Substitutions in a minibinder against an Escherichia coli ParB/RepB/Spo0J family partition protein

Target sequence: PALPTRRLSDLAMQPAEQIEGFRTLAGQCKTPAQIGDALGFGSRHVQRMLKLANLAPSLMDKLAQDELTVEQCQALCLEDDPARQVEVFESVKASWSNAPAHLIKRAITETEMRTDNTKFRFIGREAYEAAGGYVRVDLFSQDEGDGTADSVLVERLVQ

Starting binder sequence: SPDAGLSEEERRDLIRRVLVFFSFVLHEYEDAPDITQPTRAAGVLVIFFRDRGKDEGAAYVERKFAKFLERRRRARQ

Predicted complex (target, then binder):
């Protein structure tokens, strides 16, 4: 008996799943999160897709051309503002031509403290957020569950 | 049509986001023992691009997935 030759297209899902996936992608998907959901990925992947929604188009193009790594893009996604993402990338690249992801992360969070910091624990997350603070979460790190907070706001609230 | 209601710029942006998403998925599954999900995603995306006449997108997905499988094969030697 002949072994089947498999092409990527031959790994088609069941007909009902194909119709739903096609309809969603063709007519309803406008964001990476919707695409992740249509492809059957769970809620964590959906959250990661929401972060991708903010990646600057010029940085997406660089990833597609292999001029950025996934790690660099994940680091840049810590910043929600696309213009700031580009500024950070260019700033780090000016100092380090390979723009390492850890330096990108450091640049984005250089004025922040971890939420396990004693001062943040003292004021509490509720007080911080009530004062307008936003906790930044790195959905791509191994230490998920921790976040960072604006050091200036925390210092103000401690006083 | 499948692209009804999208401007040319919106369509281009959707394609970028799909390709970025796929790159991230492959990265996440680089060392995973079960690659059923990224394999199915690749298949859906190839069909999606071919149905829209976007042979370049389909080729990109196929190339990235082939490189992903090759890296995994080499890592297991």
């Amino acid at each position: 008996p002949a072994l089947p030759t498999r092409r990527l297209s031959d790994l088609a899902m069941q007909p009902a799943e194909q119709i739903e996936g096609f309809r969603t992608l063709a007519g309803q998907c406008k964001t990476p999160a919707q695409i992740g959901d249509a492809l059957g990925f769970g809620s964590r992947h959906v959250q990661r897709m929401l972060k991708l929604a903010n990646l600057a188009p010029s940085l997406m193009d660089k990833l597609a051309q292999d001029e950025l790594t996934v790690e660099q893009c994940q680091a840049l996604c810590l910043e929600d503002d696309p213009a700031r993402q580009v500024e950070v990338f260019e700033s780090v690249k000016a100092s380090w031509s390979n723009a390492p992801a850890h330096l990108i992360k450091r640049a984005i969070t250089e004025t922040e403290m971890r939420t396990d910091n004693t001062k943040f624990r003292f004021i509490g997350r509720e007080a911080y957020e009530a004062a307008g603070g936003y906790v930044r979460v790195d959905l791509f790190s191994q230490d998920e569950g921790d976040g960072t907070a604006d050091s200036v706001l925390v210092e103000r609230l401690v006083q | 049509s499948p692209d009804a209601g999208l401007s040319e710029e919106e369509r281009r942006d959707l394609i970028r986001r799909v390709l970025v998403f796929f790159s991230f998925v492959l990265h996440e599954y680089e060392d995973a023992p079960d690659i059923t999900q990224p394999t199915r995603a690749a298949g859906v995306l190839v069909i999606f691009f071919r149905d829209r006449g976007k042979d370049e997108g389909a080729a990109y997905v196929e190339r990235k997935f082939a490189k992903f499988l090759e890296r995994r094969r080499r890592a297991r030697q």

All structures here were modelled, and whether a change strengthened, weakened or maintained binding was decided by computation, not measurement.

Mutant 1. In silico, L14A+S23G+F48K lowered affinity for the target. The binder's Leu14 had rested against target Lys30 and Ile35, Phe48 had met target Leu25, and Ser23 had grazed target Val70. The mutant could not be placed reliably. Lost hydrophobic surface or a helix loosened by glycine may have been responsible.

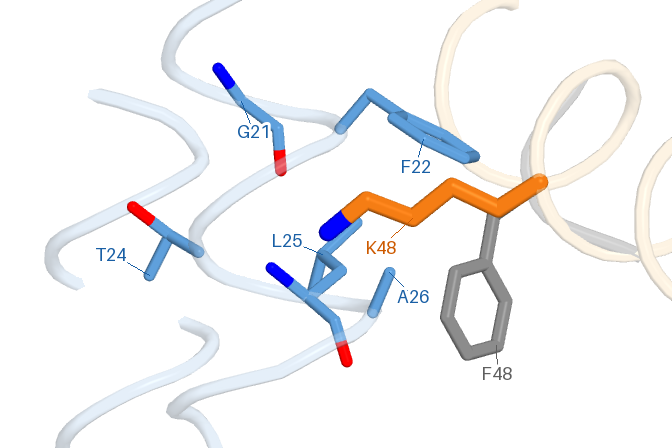
F48K laid onto the earlier pose near target Phe22, Leu25 and Ala26, with the old side chain gray, the new one orange and target residues blue. Each close-up shows one of several predicted models, with close polar atoms joined by dashes; some don't hold up in repeat predictions, and the text doesn't count them.

Mutant 2. L6I+H27N merited a look because it was predicted to impair binding. Binder His27 had lain against target Val70 and hydrogen-bonded to Glu71, whereas binder Leu6 only brushed target Lys30. No dependable binding mode emerged, but the shorter asparagine might have fallen short of histidine's partners.

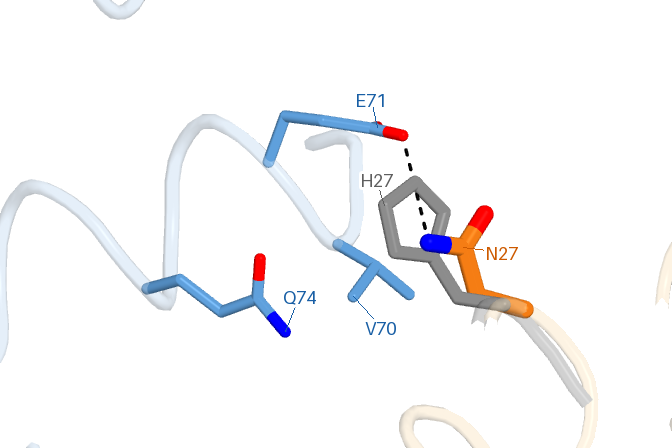
H27N beside target Val70, Glu71 and Gln74.

Mutant 3. With D3A+F21L+F24I in the binder, the modelled complex was far less stable. Asp3 had no steady partner, but Phe21 had met target Gly36, Phe41, Met49 and Leu52, and Phe24 had filled a site including target Leu52, Leu63, Val70 and Phe140. The mutant's pose was uncertain. Smaller aliphatic side chains probably could not replace the rings.

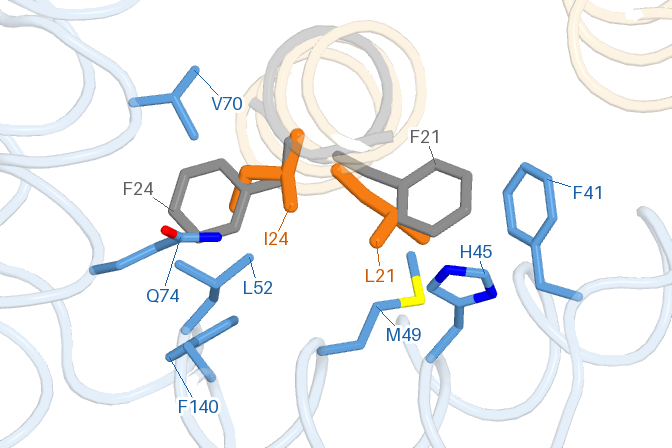
F24I and F21L among target Phe41, Met49, Leu52, Val70 and Phe140.

Mutant 4. When R16V+E28Q+F48W was made, predicted binding was compromised. The substitutions removed the charges behind the salt bridges from binder Arg16 to target Asp61 and from binder Glu28 to target Arg48, and enlarged the ring that had touched target Leu25. No trustworthy pose resulted, and the effects could not be separated.

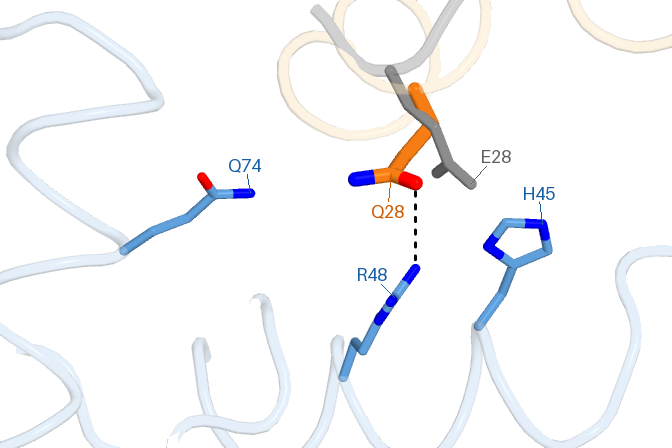
E28Q near target His45, Arg48 and Gln74.

Mutant 5. In silico, H27M+Q37V+K64Y lowered affinity sharply. Binder His27 had hydrogen-bonded to target Glu71, Gln37 to the backbone of target Gly40, and Lys64 had paired with target Asp66. The mutant's placement was unresolved, though trading these polar groups for more hydrophobic ones plausibly explained the loss.

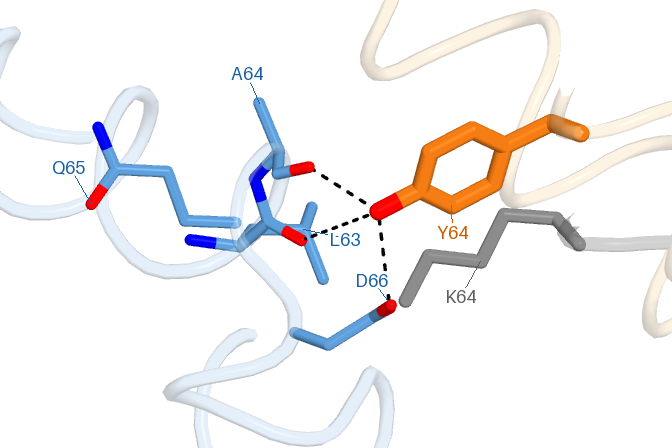
K64Y near target Leu63, Ala64 and Asp66.

Mutant 6. V18F deserved attention because it improved computed binding. The binder's valine had reached only target Ile35, while phenylalanine also covered Lys30, Thr31 and Pro32. Binder Phe21, Tyr29 and Arg40 gained contacts with target Pro32, Phe41 and Phe22, respectively. The broader packing apparently outweighed losses elsewhere, including binder Arg17's hydrogen bonds to the backbone of target Leu52 and Ala53. This mutant became the incumbent.

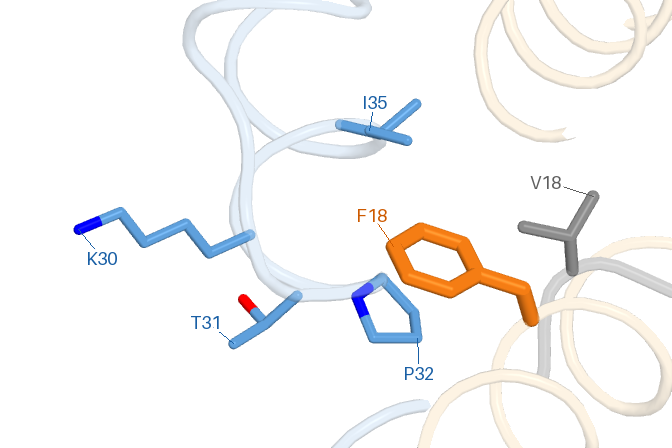
V18F against target Lys30, Thr31, Pro32 and Ile35.

Mutant 7. Once the incumbent acquired F21L, the predicted complex was much less stable. Binder Phe21 had sat among target Pro32, Ile35, Gly36 and Met49, and with leucine no convincing pose was found. Leucine is also hydrophobic, so the site seemed to need the ring's size or flat shape. This substitution may also have accounted for much of mutant 3's loss.

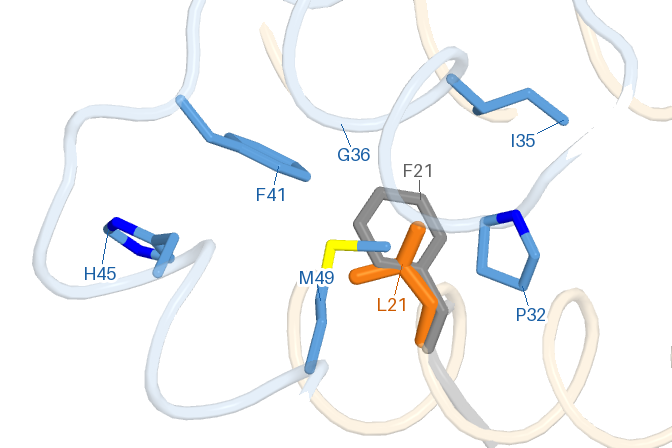
F21L among target Pro32, Ile35, Gly36 and Met49.

Mutant 8. With R16H+R63E, binding would probably have been severely compromised. Binder Arg16 had stretched along target Pro57 and Met60 to form a salt bridge with Asp61. Histidine kept Met60 but offered Asp61 only a hydrogen bond. Binder Arg63 had paired with target Asp66, whereas glutamate found no lasting partner, and binder Phe24 also lost target Leu63. These acidic target residues appeared to prefer positive neighbours.

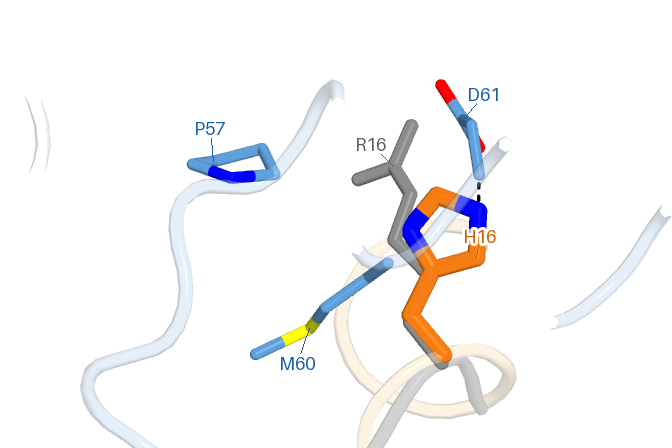
R16H beside target Pro57, Met60 and Asp61.

Mutant 9. In silico, R17Y+V25T raised affinity. Binder Arg17 had touched target Pro32 and Met60. Tyrosine kept Pro32, exchanged Met60 for Leu52 and Ala53, and hydrogen-bonded to the backbone of Met49. Binder Thr25 retained valine's contact with target Phe41 and added a hydrogen bond to His45. Both substitutions combined packing with a hydroxyl, so either could have supplied the gain, despite binder Gln37 and Val44 losing contacts. Both entered the incumbent.

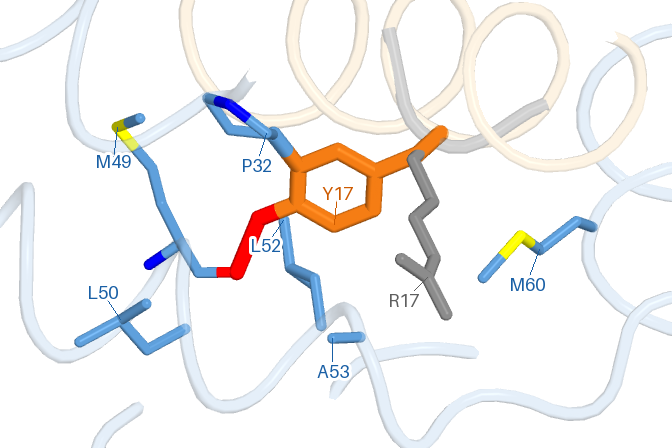
R17Y near target Pro32, Met49, Leu52 and Ala53.

Mutant 10. H27R was of interest because it impaired predicted binding. Like the binder's histidine, arginine lay against target Val70 and Glu71, and it added a salt bridge to Glu71. The contacts did not explain the decline, and the new charge pair was not enough to improve the design.

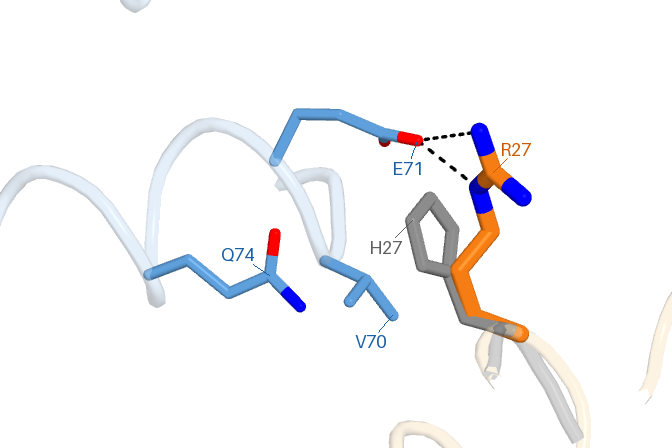
H27R beside target Val70, Glu71 and Gln74.

Mutant 11. Given P38I+K64Y, the complex was expected to be far less stable. Binder Pro38 had skimmed target Phe41, and isoleucine made no consistent contact. Tyr64 reduced the lysine's salt bridge with target Asp66 to a hydrogen bond, and binder Tyr17 lost its bond to target Met49, although binder Gln37 regained one to the Leu39 backbone. As in mutant 5, the missing charge was a suspect, but K64Y was never tested alone.

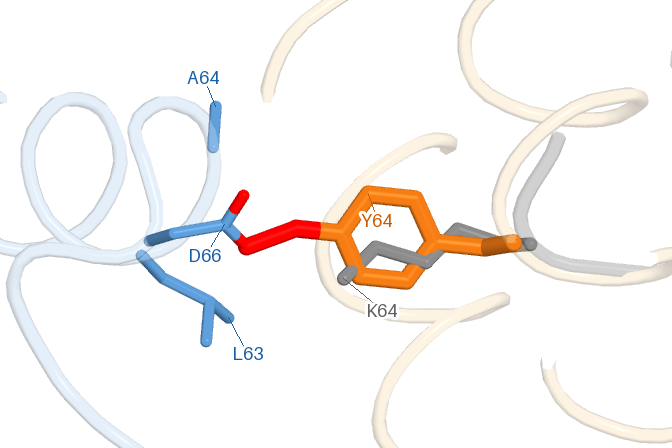
K64Y with target Leu63, Ala64 and Asp66.

Mutant 12. When L14Y+F24M+A66Q was introduced, modelled binding was compromised. Binder Tyr14 lost leucine's contact with target Lys30. Met24 kept target Leu52 but left Leu63, Val70, Cys73, Gln74 and Phe140 for His45, Arg48 and Met49. New contacts, including those of binder Gln66 with target Arg6 and Arg7, did not compensate. Vacating the phenylalanine's site was the likeliest cost.

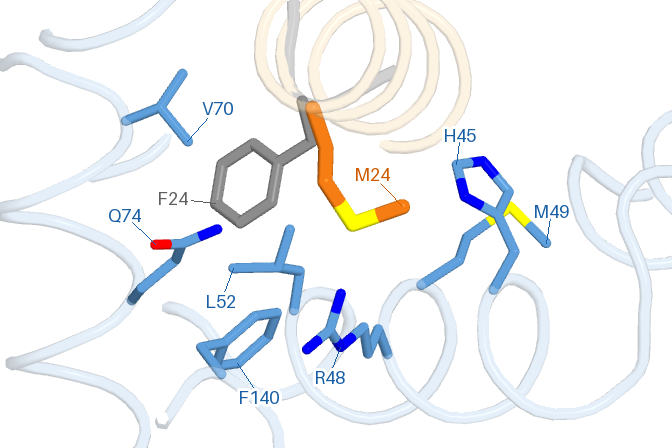
F24M among target His45, Arg48, Met49, Leu52, Val70 and Phe140.

Mutant 13. In silico, S23A+G43E+K67E increased affinity. Binder Ala23 settled against target Leu63, which serine had only grazed. Glu43 lay along target Leu11 and Phe22, scarcely reached by glycine, and binder Val44 recovered target Ile35. Residue 67 had no steady partner before or after. Closer packing and the greater helix propensity of alanine and glutamate may both have helped. The whole set was carried into the incumbent.

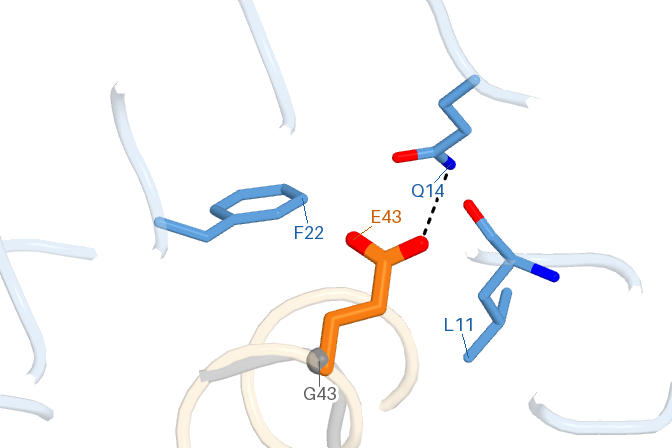
G43E near target Leu11, Gln14 and Phe22.

Mutant 14. R16L+A41W warranted a look because it greatly impaired computed binding. Binder Leu16 still touched target Met60 and Asp61 but lost Pro57 and the salt bridge. Trp41, like alanine, met target Phe41. The binder shifted, its Tyr17 leaving target Met49 and its Phe18 leaving Thr31 and Pro32. The lost charge, the tryptophan's bulk or both could have displaced it.

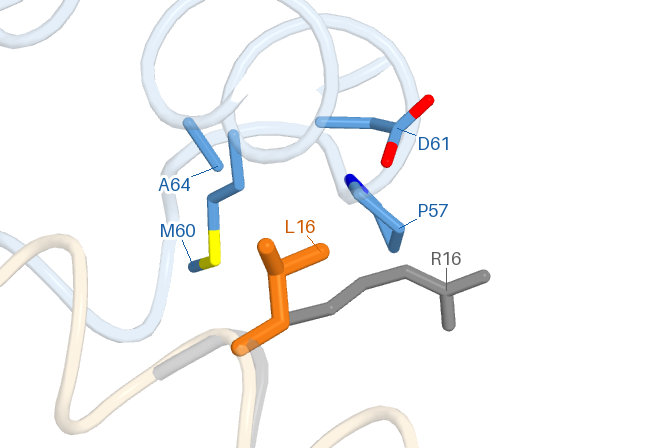
R16L near target Pro57, Met60 and Asp61, with the old binder laid onto the new pose.

Mutant 15. With F65H in place, the predicted complex was about as stable as before. Binder Phe65 had leaned on target Leu8 and Leu11, and histidine held no steady contact, so that packing apparently contributed little. The incumbent was kept.

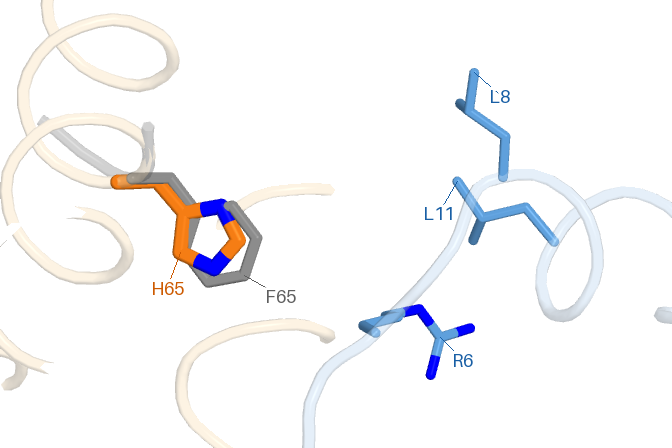
F65H near target Arg6, Leu8 and Leu11.

Mutant 16. Had R74A been adopted, binding would probably have been essentially untouched. Neither arginine nor alanine at this position in the binder's last helix engaged the target consistently, which fitted the neutral result. The incumbent stood.

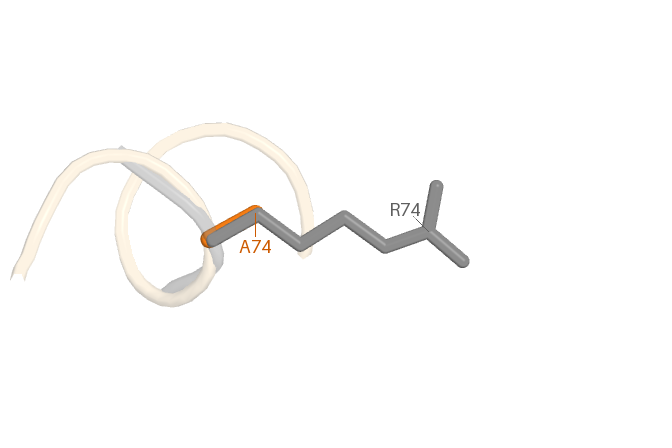
R74A, with no target residue close enough to be drawn.

The best design was mutant 13, carrying R17Y+V18F+S23A+V25T+G43E+K67E. It was predicted to bind far better than the starting binder, with a confidently modelled interface.

Final binder sequence: SPDAGLSEEERRDLIRYFLVFFAFTLHEYEDAPDITQPTRAAEVLVIFFRDRGKDEGAAYVERKFAEFLERRRRARQ

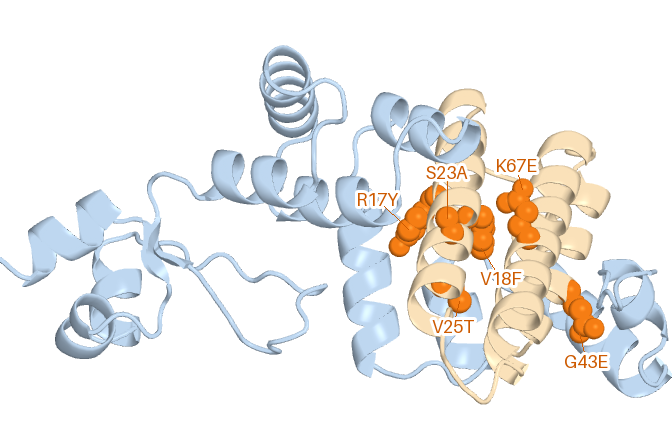
The final complex, with the target pale blue, the binder pale orange and side chains that differ from the start shown as orange spheres.

The predictions favored a row of aromatic side chains on the binder's first helix: Phe18 over target Lys30 to Ile35, Phe21 against target Pro32 and Met49, and Phe24 in the site lined by target Leu52, Leu63, Val70 and Phe140. Single substitutions supported the first two directly, while the case for Phe24 came from combined mutants. Hydroxyls at binder Tyr17 and Thr25, bonding to target Met49 and His45, were favored as a pair. So, as part of a group, were Ala23 against target Leu63 and Glu43 along target Leu11 and Phe22.

Around this core, the models favored keeping binder Arg16 opposite target Asp61, Arg63 and Lys64 opposite Asp66, Glu28 opposite Arg48, and His27 beside Val70 and Glu71. Every mutant that removed one of those salt bridges fared worse, though each also carried other substitutions. The predictions argued against leucine at binder position 21, arginine at 27 and, less directly, non-aromatic residues at 24. Binder positions 65 and 74 tolerated the substitutions tried.